Biochemist: One serine, in a loop of the target, has hydrogen bonds to three different binder residues. The target is a DUF4907 domain-containing protein from Chitinophagaceae, possibly just one domain of it, and the binder is a 93-residue minibinder.

Target: MIFAVTQYYKHSNNNIVLNTRLTKSGWGYDIYVKGKLFITQDNIPSIIGNKAFKTEEDAKKIGNLMVLKMKQNQIPNITEQELDSCNITR

Starting binder: SLLRKRAEKFLKELKELINSGKDGEKEAFLNLFEEFVKDFDPSRISVMFNRGQGIFNAAEKIKDPKERKKFLKKEYKKYKKDLLEHVEKLLNQ

Here is the predicted structure of the unmutated complex.
Amino acid sequence: MIFAVTQYYKHSNNNIVLNTRLTKSGWGYDIYVKGKLFITQDNIPSIIGNKAFKTEEDAKKIGNLMVLKMKQNQIPNITEQELDSCNITR
Amino acid sequence: SLLRKRAEKFLKELKELINSGKDGEKEAFLNLFEEFVKDFDPSRISVMFNRGQGIFNAAEKIKDPKERKKFLKKEYKKYKKDLLEHVEKLLNQ
């Protein structure tokens, strides 16, 4: 798996950039891979209701977790337990 | 395209899952999504994965099976539309 993923996603360990972004609804983030936009996350993932992050710090915590999972060639899923562990205000 | 065909299969199977009313719907959703994105970079569709998790997380909190199924059917209609739009955007890059 790791070797095959390296063959198909060899850029995931390099040039992954997280940018937080403030909107009228609150905080979100964008994730770029080698300058290409891969993820636009306007709200807290895995929570119904399209609720934005209340702080930039919360958005950074979860955005960085997604980046970590992308570097591990995982689906960058976010569980409710992970939101709780990061003390994300809902 | 292969991604579009897999998305349509995933959505069909997801609809069947919701209609069945069986326990373990969230775990079944996760397995279906994993098969849908097999051999593709999942990061580019992760927004739809996490949104699906949010739907099933909320459904787990609904104790009445009839209310839970009604909620899931309502959310499925919106999810299907948005998933197909997302897939088309990916294919047009």

Structural biologist: That is the target's Ser46, held by Asn50, Gln53 and Asn57 of the binder's third helix, which supplies most of the interface. Every structure and binding effect here is computed, not measured.

Biochemist: What does Phe49→Met do in that helix?

Structural biologist: It is predicted to improve binding. Phe49 lies against the target's Ile75 and Asn77, while methionine keeps only Ile75. The binder's Gln53 gains a hydrogen bond to Asn77, and its Ser43 leaves the target's Pro76. A slimmer, flexible side chain may cover the isoleucine while freeing the asparagine for a polar partner. This mutant becomes the incumbent, the best design so far and the basis for further mutations.

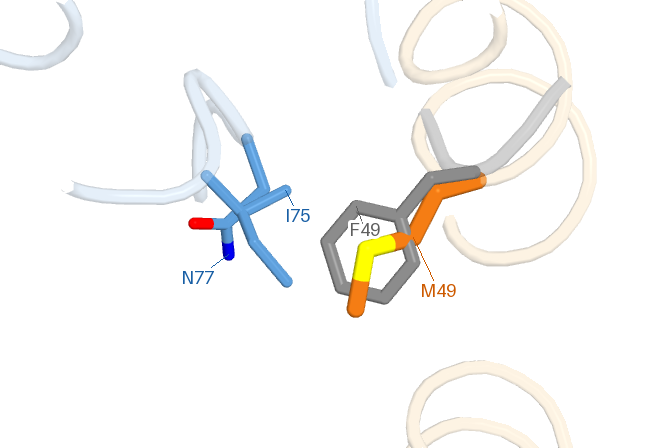
Phe49→Met beside Ile75 and Asn77, with the old side chain gray, the new one orange and target residues blue. Only one of the repeated predictions is pictured each time, with dashes for its possible hydrogen bonds; some don't hold up in repeat predictions, and the text doesn't count them.

Biochemist: And Asp41→Gly, in the loop before the helix?

Structural biologist: A large predicted loss. Asp41 only grazes the target's His11 and Phe38, and glycine has no stable contact. The binder's Pro42 also loses the target's Ile75, though Met49 picks up Asn77. So little direct contact hardly explains the loss; glycine may loosen the start of the helix.

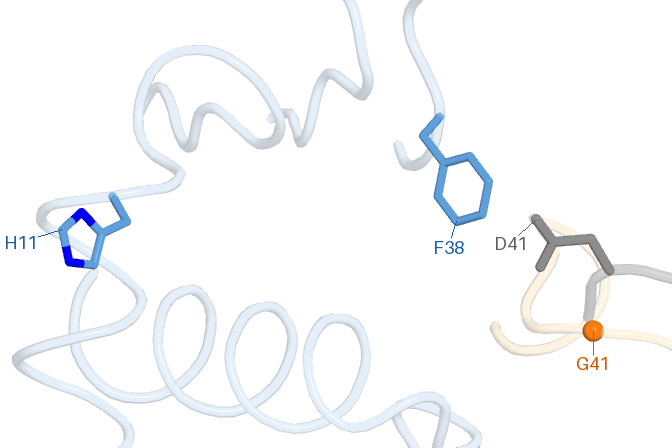
Asp41→Gly with the target's His11 and Phe38.

Biochemist: What about Ser43→His, early in the helix?

Structural biologist: Predicted binding is about the same. Serine hydrogen-bonds to the target's His11; histidine instead rests against Met70 and Pro76 and bonds to the backbone of Gln74. The exchange seems to be an even one, and serine stays.

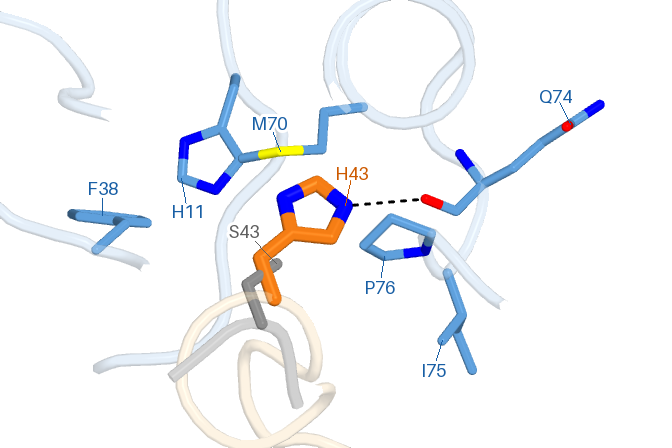
Ser43→His with the target's His11, Phe38, Met70, Gln74 and Pro76.

Biochemist: Next door, Pro42→Lys?

Structural biologist: The calculation shows no real preference. Both residues lean on the target's Ile75, and lysine's amino group finds no partner, so the incumbent keeps proline.

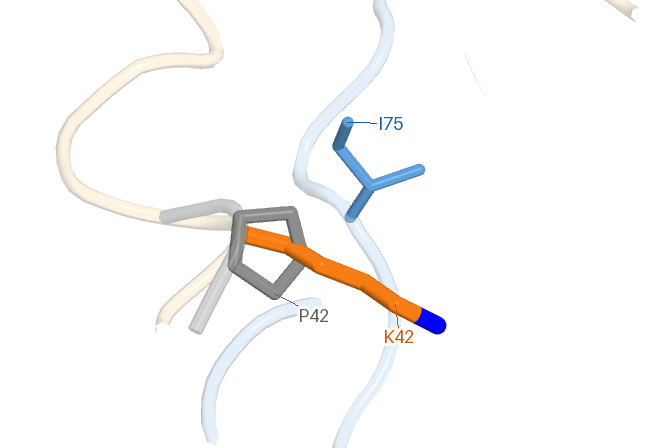
Pro42→Lys beside the target's Ile75.

Biochemist: How does Arg44→Ser fare?

Structural biologist: It is predicted to bind more weakly. Either residue touches the target's Phe38, but arginine's long side chain probably covers more of the ring. Arginine stays.

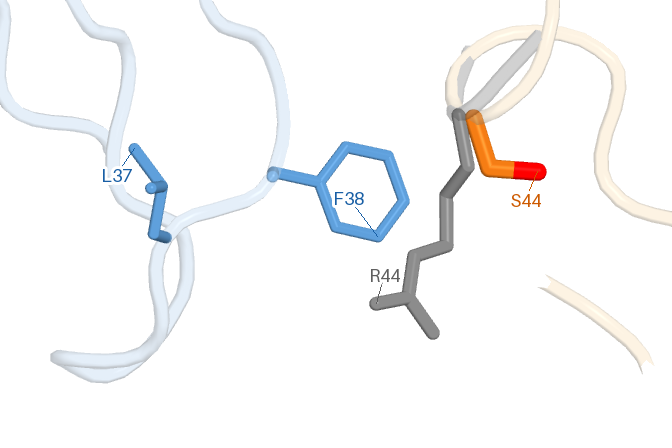
Arg44→Ser with the target's Leu37 and Phe38.

Biochemist: Over in the fourth helix, Phe71→Tyr?

Structural biologist: That is strongly disfavored by the calculation. Phe71 sits against the target's Ile48, which tyrosine only brushes. The binder's Glu75 loses Ile48 too, while Met49 gains the target's Asn77. The added hydroxyl may be hard to accommodate in this greasy contact.

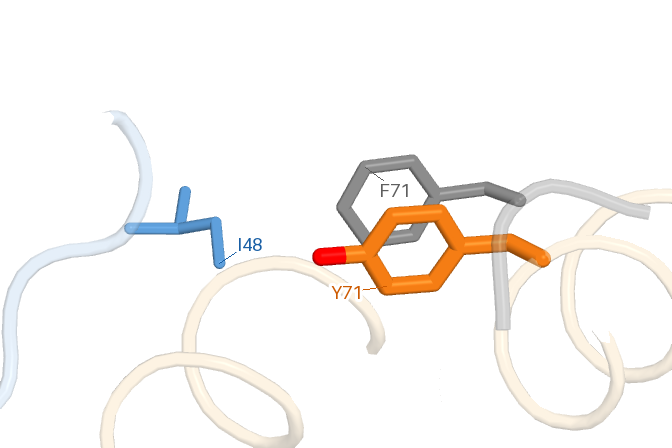
Phe71→Tyr beside the target's Ile48.

Biochemist: Back in the third helix, Gly54→Asn?

Structural biologist: The mutant is predicted to bind far worse, and its position on the target is uncertain. Gly54 lightly touches the target's Ser46, Ile47 and Ile48. I infer that the loop passes too close to leave room for asparagine.

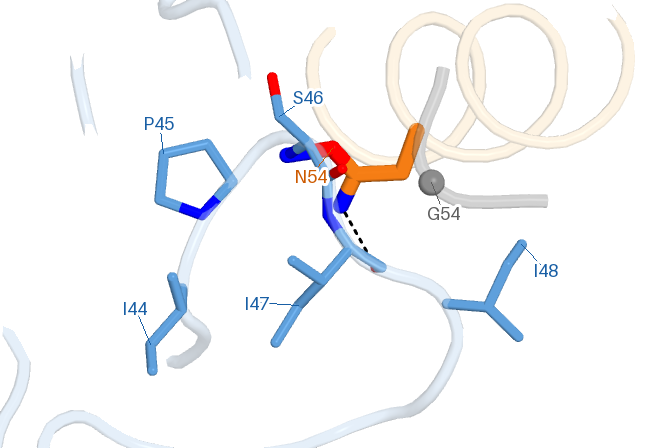
Gly54→Asn with the target's loop from Ile44 to Ile48.

Biochemist: What happens with Phe71→Ala?

Structural biologist: It is predicted to impair binding severely. Alanine makes no lasting contact with the target, so the ring's hold on Ile48 is gone. Together with tyrosine, this suggests the position needs both reach and a nonpolar tip.

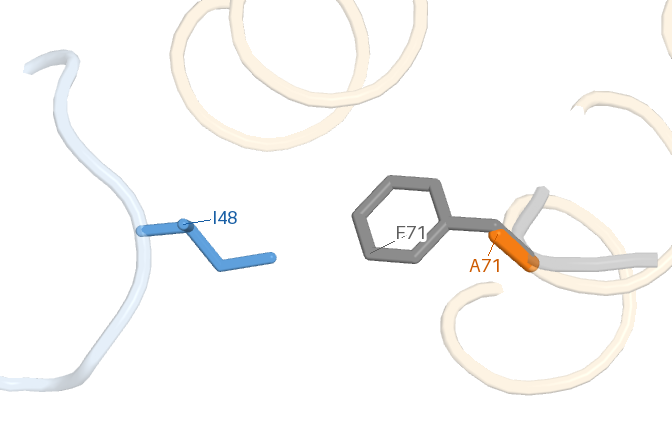
Phe71→Ala beside the target's Ile48.

Biochemist: And Ser43→Phe?

Structural biologist: A predicted gain. Serine's hydrogen bond gives way to a ring nestled among the target's His11, Phe38, Met70 and Pro76. That largely hydrophobic patch plausibly suits phenylalanine better than serine or the more polar histidine. The binder's Arg44 now lies near the target's Lys36, a like charge, but the mutant still becomes the incumbent.

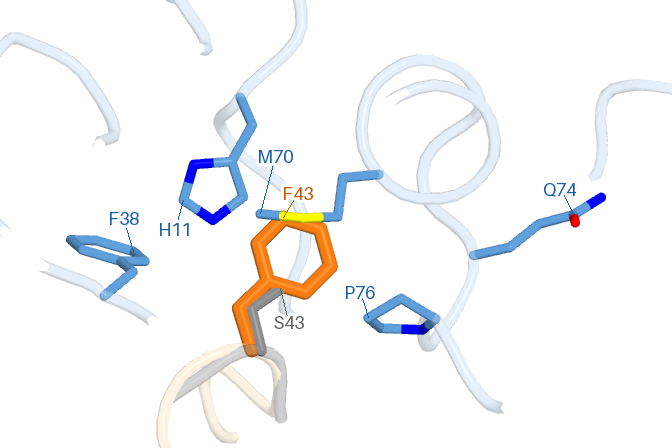
Ser43→Phe with the target's His11, Phe38, Met70, Gln74 and Pro76.

Biochemist: Further along the helix, Ala58→Asp?

Structural biologist: It is predicted to bind much more weakly, with no reliable placement of the binder. Ala58's methyl group meets the target's Ile48. A carboxylate there would probably have to shed water against a side chain that offers no hydrogen bond in return.

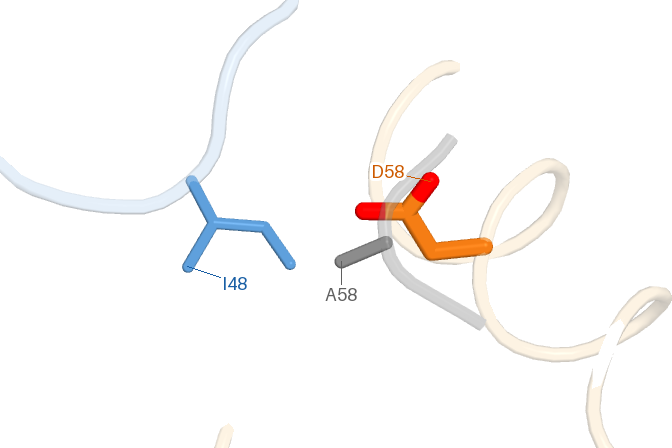
Ala58→Asp beside the target's Ile48.

Biochemist: A turn later, Lys61→Tyr?

Structural biologist: The predicted loss is large, and the docking is again in doubt. Lys61 forms a salt bridge with the target's Glu80. Tyrosine cannot supply that charge, and its bulk may also get in the way.

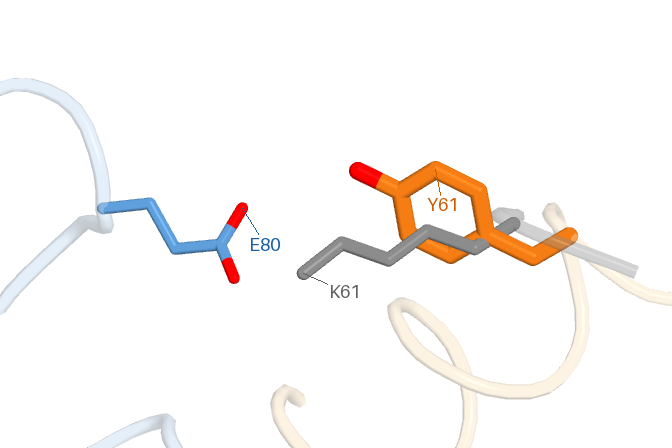
Lys61→Tyr beside the target's Glu80.

Biochemist: What does Pro42→Lys do in the present incumbent?

Structural biologist: Here it is predicted to bind more tightly. Proline touches only the target's Ile75, whereas lysine runs along Asn73, Gln74 and Ile75, hydrogen-bonding to both the side chain and backbone of Asn73. The binder's Asp41 and Phe43 lose their contacts with the target's His11. The same mutation was neutral beside Ser43, so Phe43 may set this end of the helix where lysine can reach its partner. Lys42 joins the incumbent.

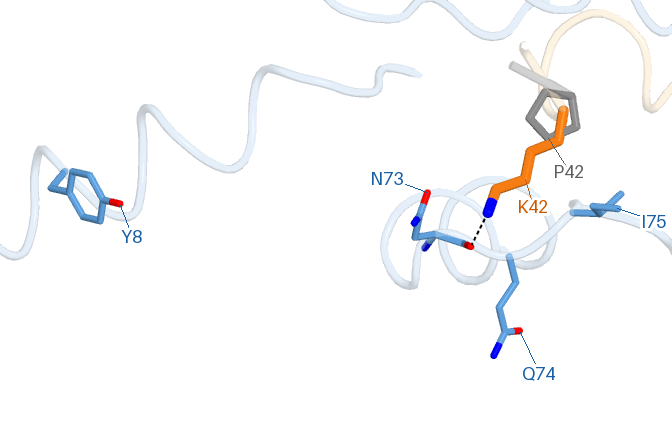
Pro42→Lys with the target's Tyr8, Asn73, Gln74 and Ile75.

Biochemist: Then Phe43→Asp?

Structural biologist: It is predicted to bind worse. Aspartate still touches the target's Phe38 and Met70, but brings a charge to that nonpolar surface. Lys42 also loses all its contacts with the target's Asn73, which fits the idea that these two binder positions work together.

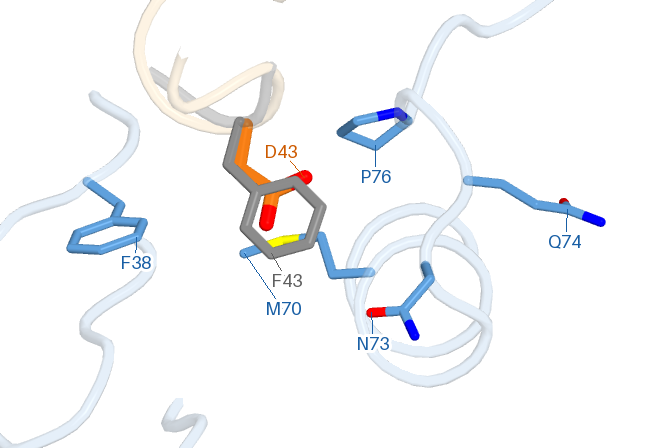
Phe43→Asp with the target's Phe38, Met70, Asn73, Gln74 and Pro76.

Biochemist: In the middle of the helix, Asn50→Met?

Structural biologist: The calculation disfavors it. Asn50 hydrogen-bonds to the target's Ser46 and to the backbone of Pro76 and Ile78. Methionine fits against the target's Pro45, Met66, Asn77 and Ile78 but makes none of those bonds. Extra hydrophobic contact apparently cannot pay for leaving those polar groups without their partner.

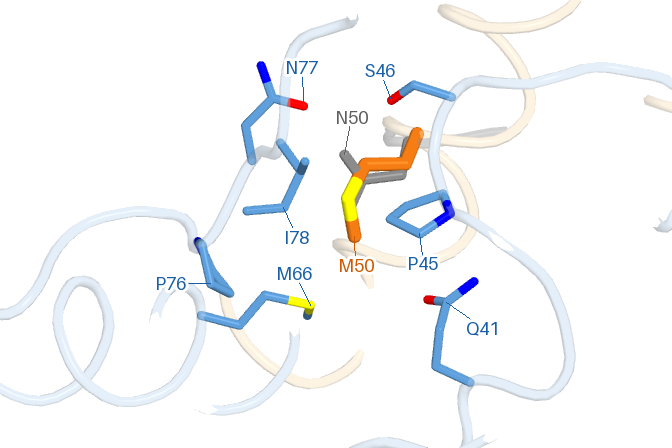
Asn50→Met with target residues including Pro45, Ser46, Met66, Pro76, Asn77 and Ile78.

Biochemist: What about Glu75→Gln in the fourth helix?

Structural biologist: Predicted binding hardly changes. Glutamate rests against the target's Ile48 and glutamine only skims it, so neither the charge nor that contact seems to count for much. Glutamate stays.

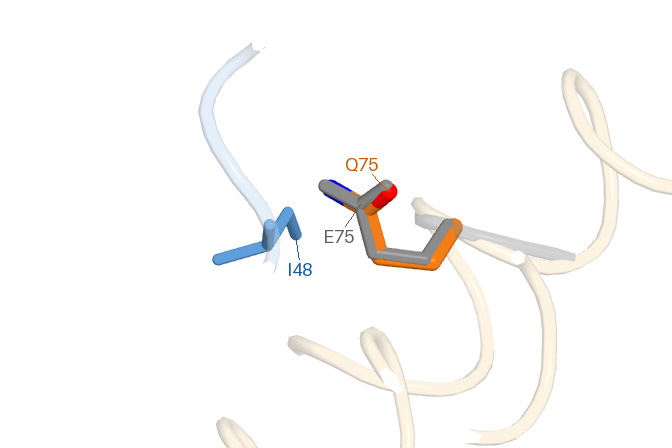
Glu75→Gln beside the target's Ile48.

Biochemist: And Phe43→Trp?

Structural biologist: Neither a gain nor a loss is predicted. Tryptophan keeps the target's Phe38 and Met70, extends to Ile16 and Val33, and hydrogen-bonds to the backbone of Gln74. A larger ring seems to fit, but the added contacts bring no evident advantage, and phenylalanine remains.

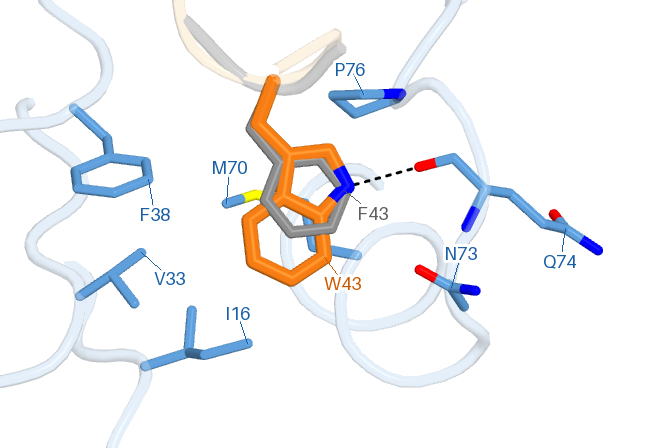
Phe43→Trp with target residues including Ile16, Val33, Phe38, Met70 and Gln74.

Biochemist: How about Phe43→Pro?

Structural biologist: That is predicted to impair binding. Proline still meets the target's Phe38 and Met70, but Lys42 lets go of the target's Asn73, just as it does beside aspartate. Being nonpolar seems insufficient without the bulk of an aromatic ring.

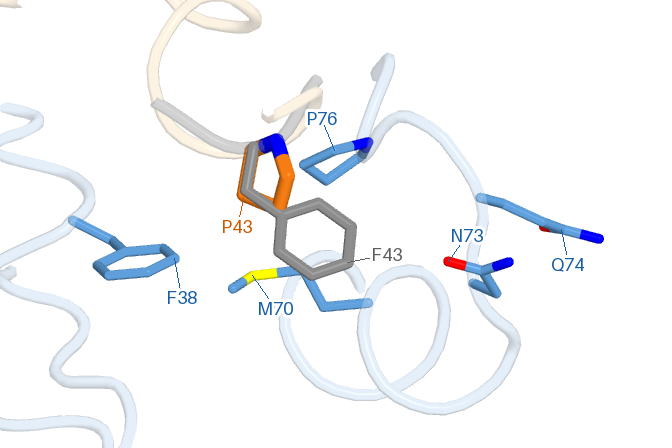
Phe43→Pro with the target's Phe38, Met70, Asn73, Gln74 and Pro76.

Biochemist: And Gly54→Met?

Structural biologist: It is predicted to bind far more weakly, and no dependable arrangement of the complex emerges. Glycine lies just against the target's Ser46, Ile47 and Ile48. Since polar asparagine and nonpolar methionine both fare so poorly, lack of space is the likely cause.

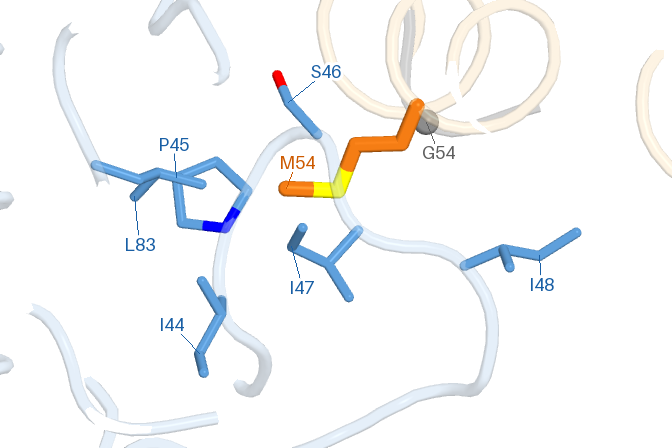
Gly54→Met laid onto the earlier design's pose, with the target's Ile44 to Ile48 and Leu83.

Biochemist: Which design comes out best overall?

Structural biologist: The one carrying Phe49→Met, Ser43→Phe and Pro42→Lys. It is predicted to bind far better than the starting design, with a confidently modelled interface.

Final binder: SLLRKRAEKFLKELKELINSGKDGEKEAFLNLFEEFVKDFDKFRISVMMNRGQGIFNAAEKIKDPKERKKFLKKEYKKYKKDLLEHVEKLLNQ

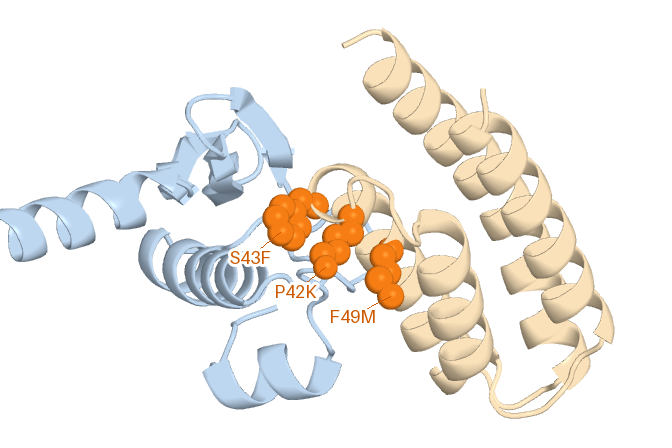
The final complex, with the target pale blue, the binder pale orange and the side chains that differ from the start as orange spheres.

Biochemist: So what does this target want from a binder?

Structural biologist: The predictions favor a helix fitted closely to two target loops. At its start, they favor phenylalanine or tryptophan at binder position 43, against the target's Phe38 and Met70, rather than aspartate or proline. With that ring present, Lys42 can reach the target's Asn73. Asp41 is preferred to glycine, Arg44 to serine, and Met49 to phenylalanine over the target's Ile75.

In the middle, they favor keeping the binder's Asn50, whose hydrogen bonds link both loops. Its neighbors Gln53 and Asn57 also bond to the target's Ser46, though neither is varied here. Position 54 appears to need glycine. The target's Ile48 is best met by the binder's nonpolar Ala58 and Phe71, and its Glu80 by the positive charge of Lys61, while binder position 75 accepts glutamate or glutamine. The things to avoid are bulk at 54, a negative charge at 58, a shortened or hydroxylated side chain at 71, and giving up the hydrogen bonds at 50 or the salt bridge at 61.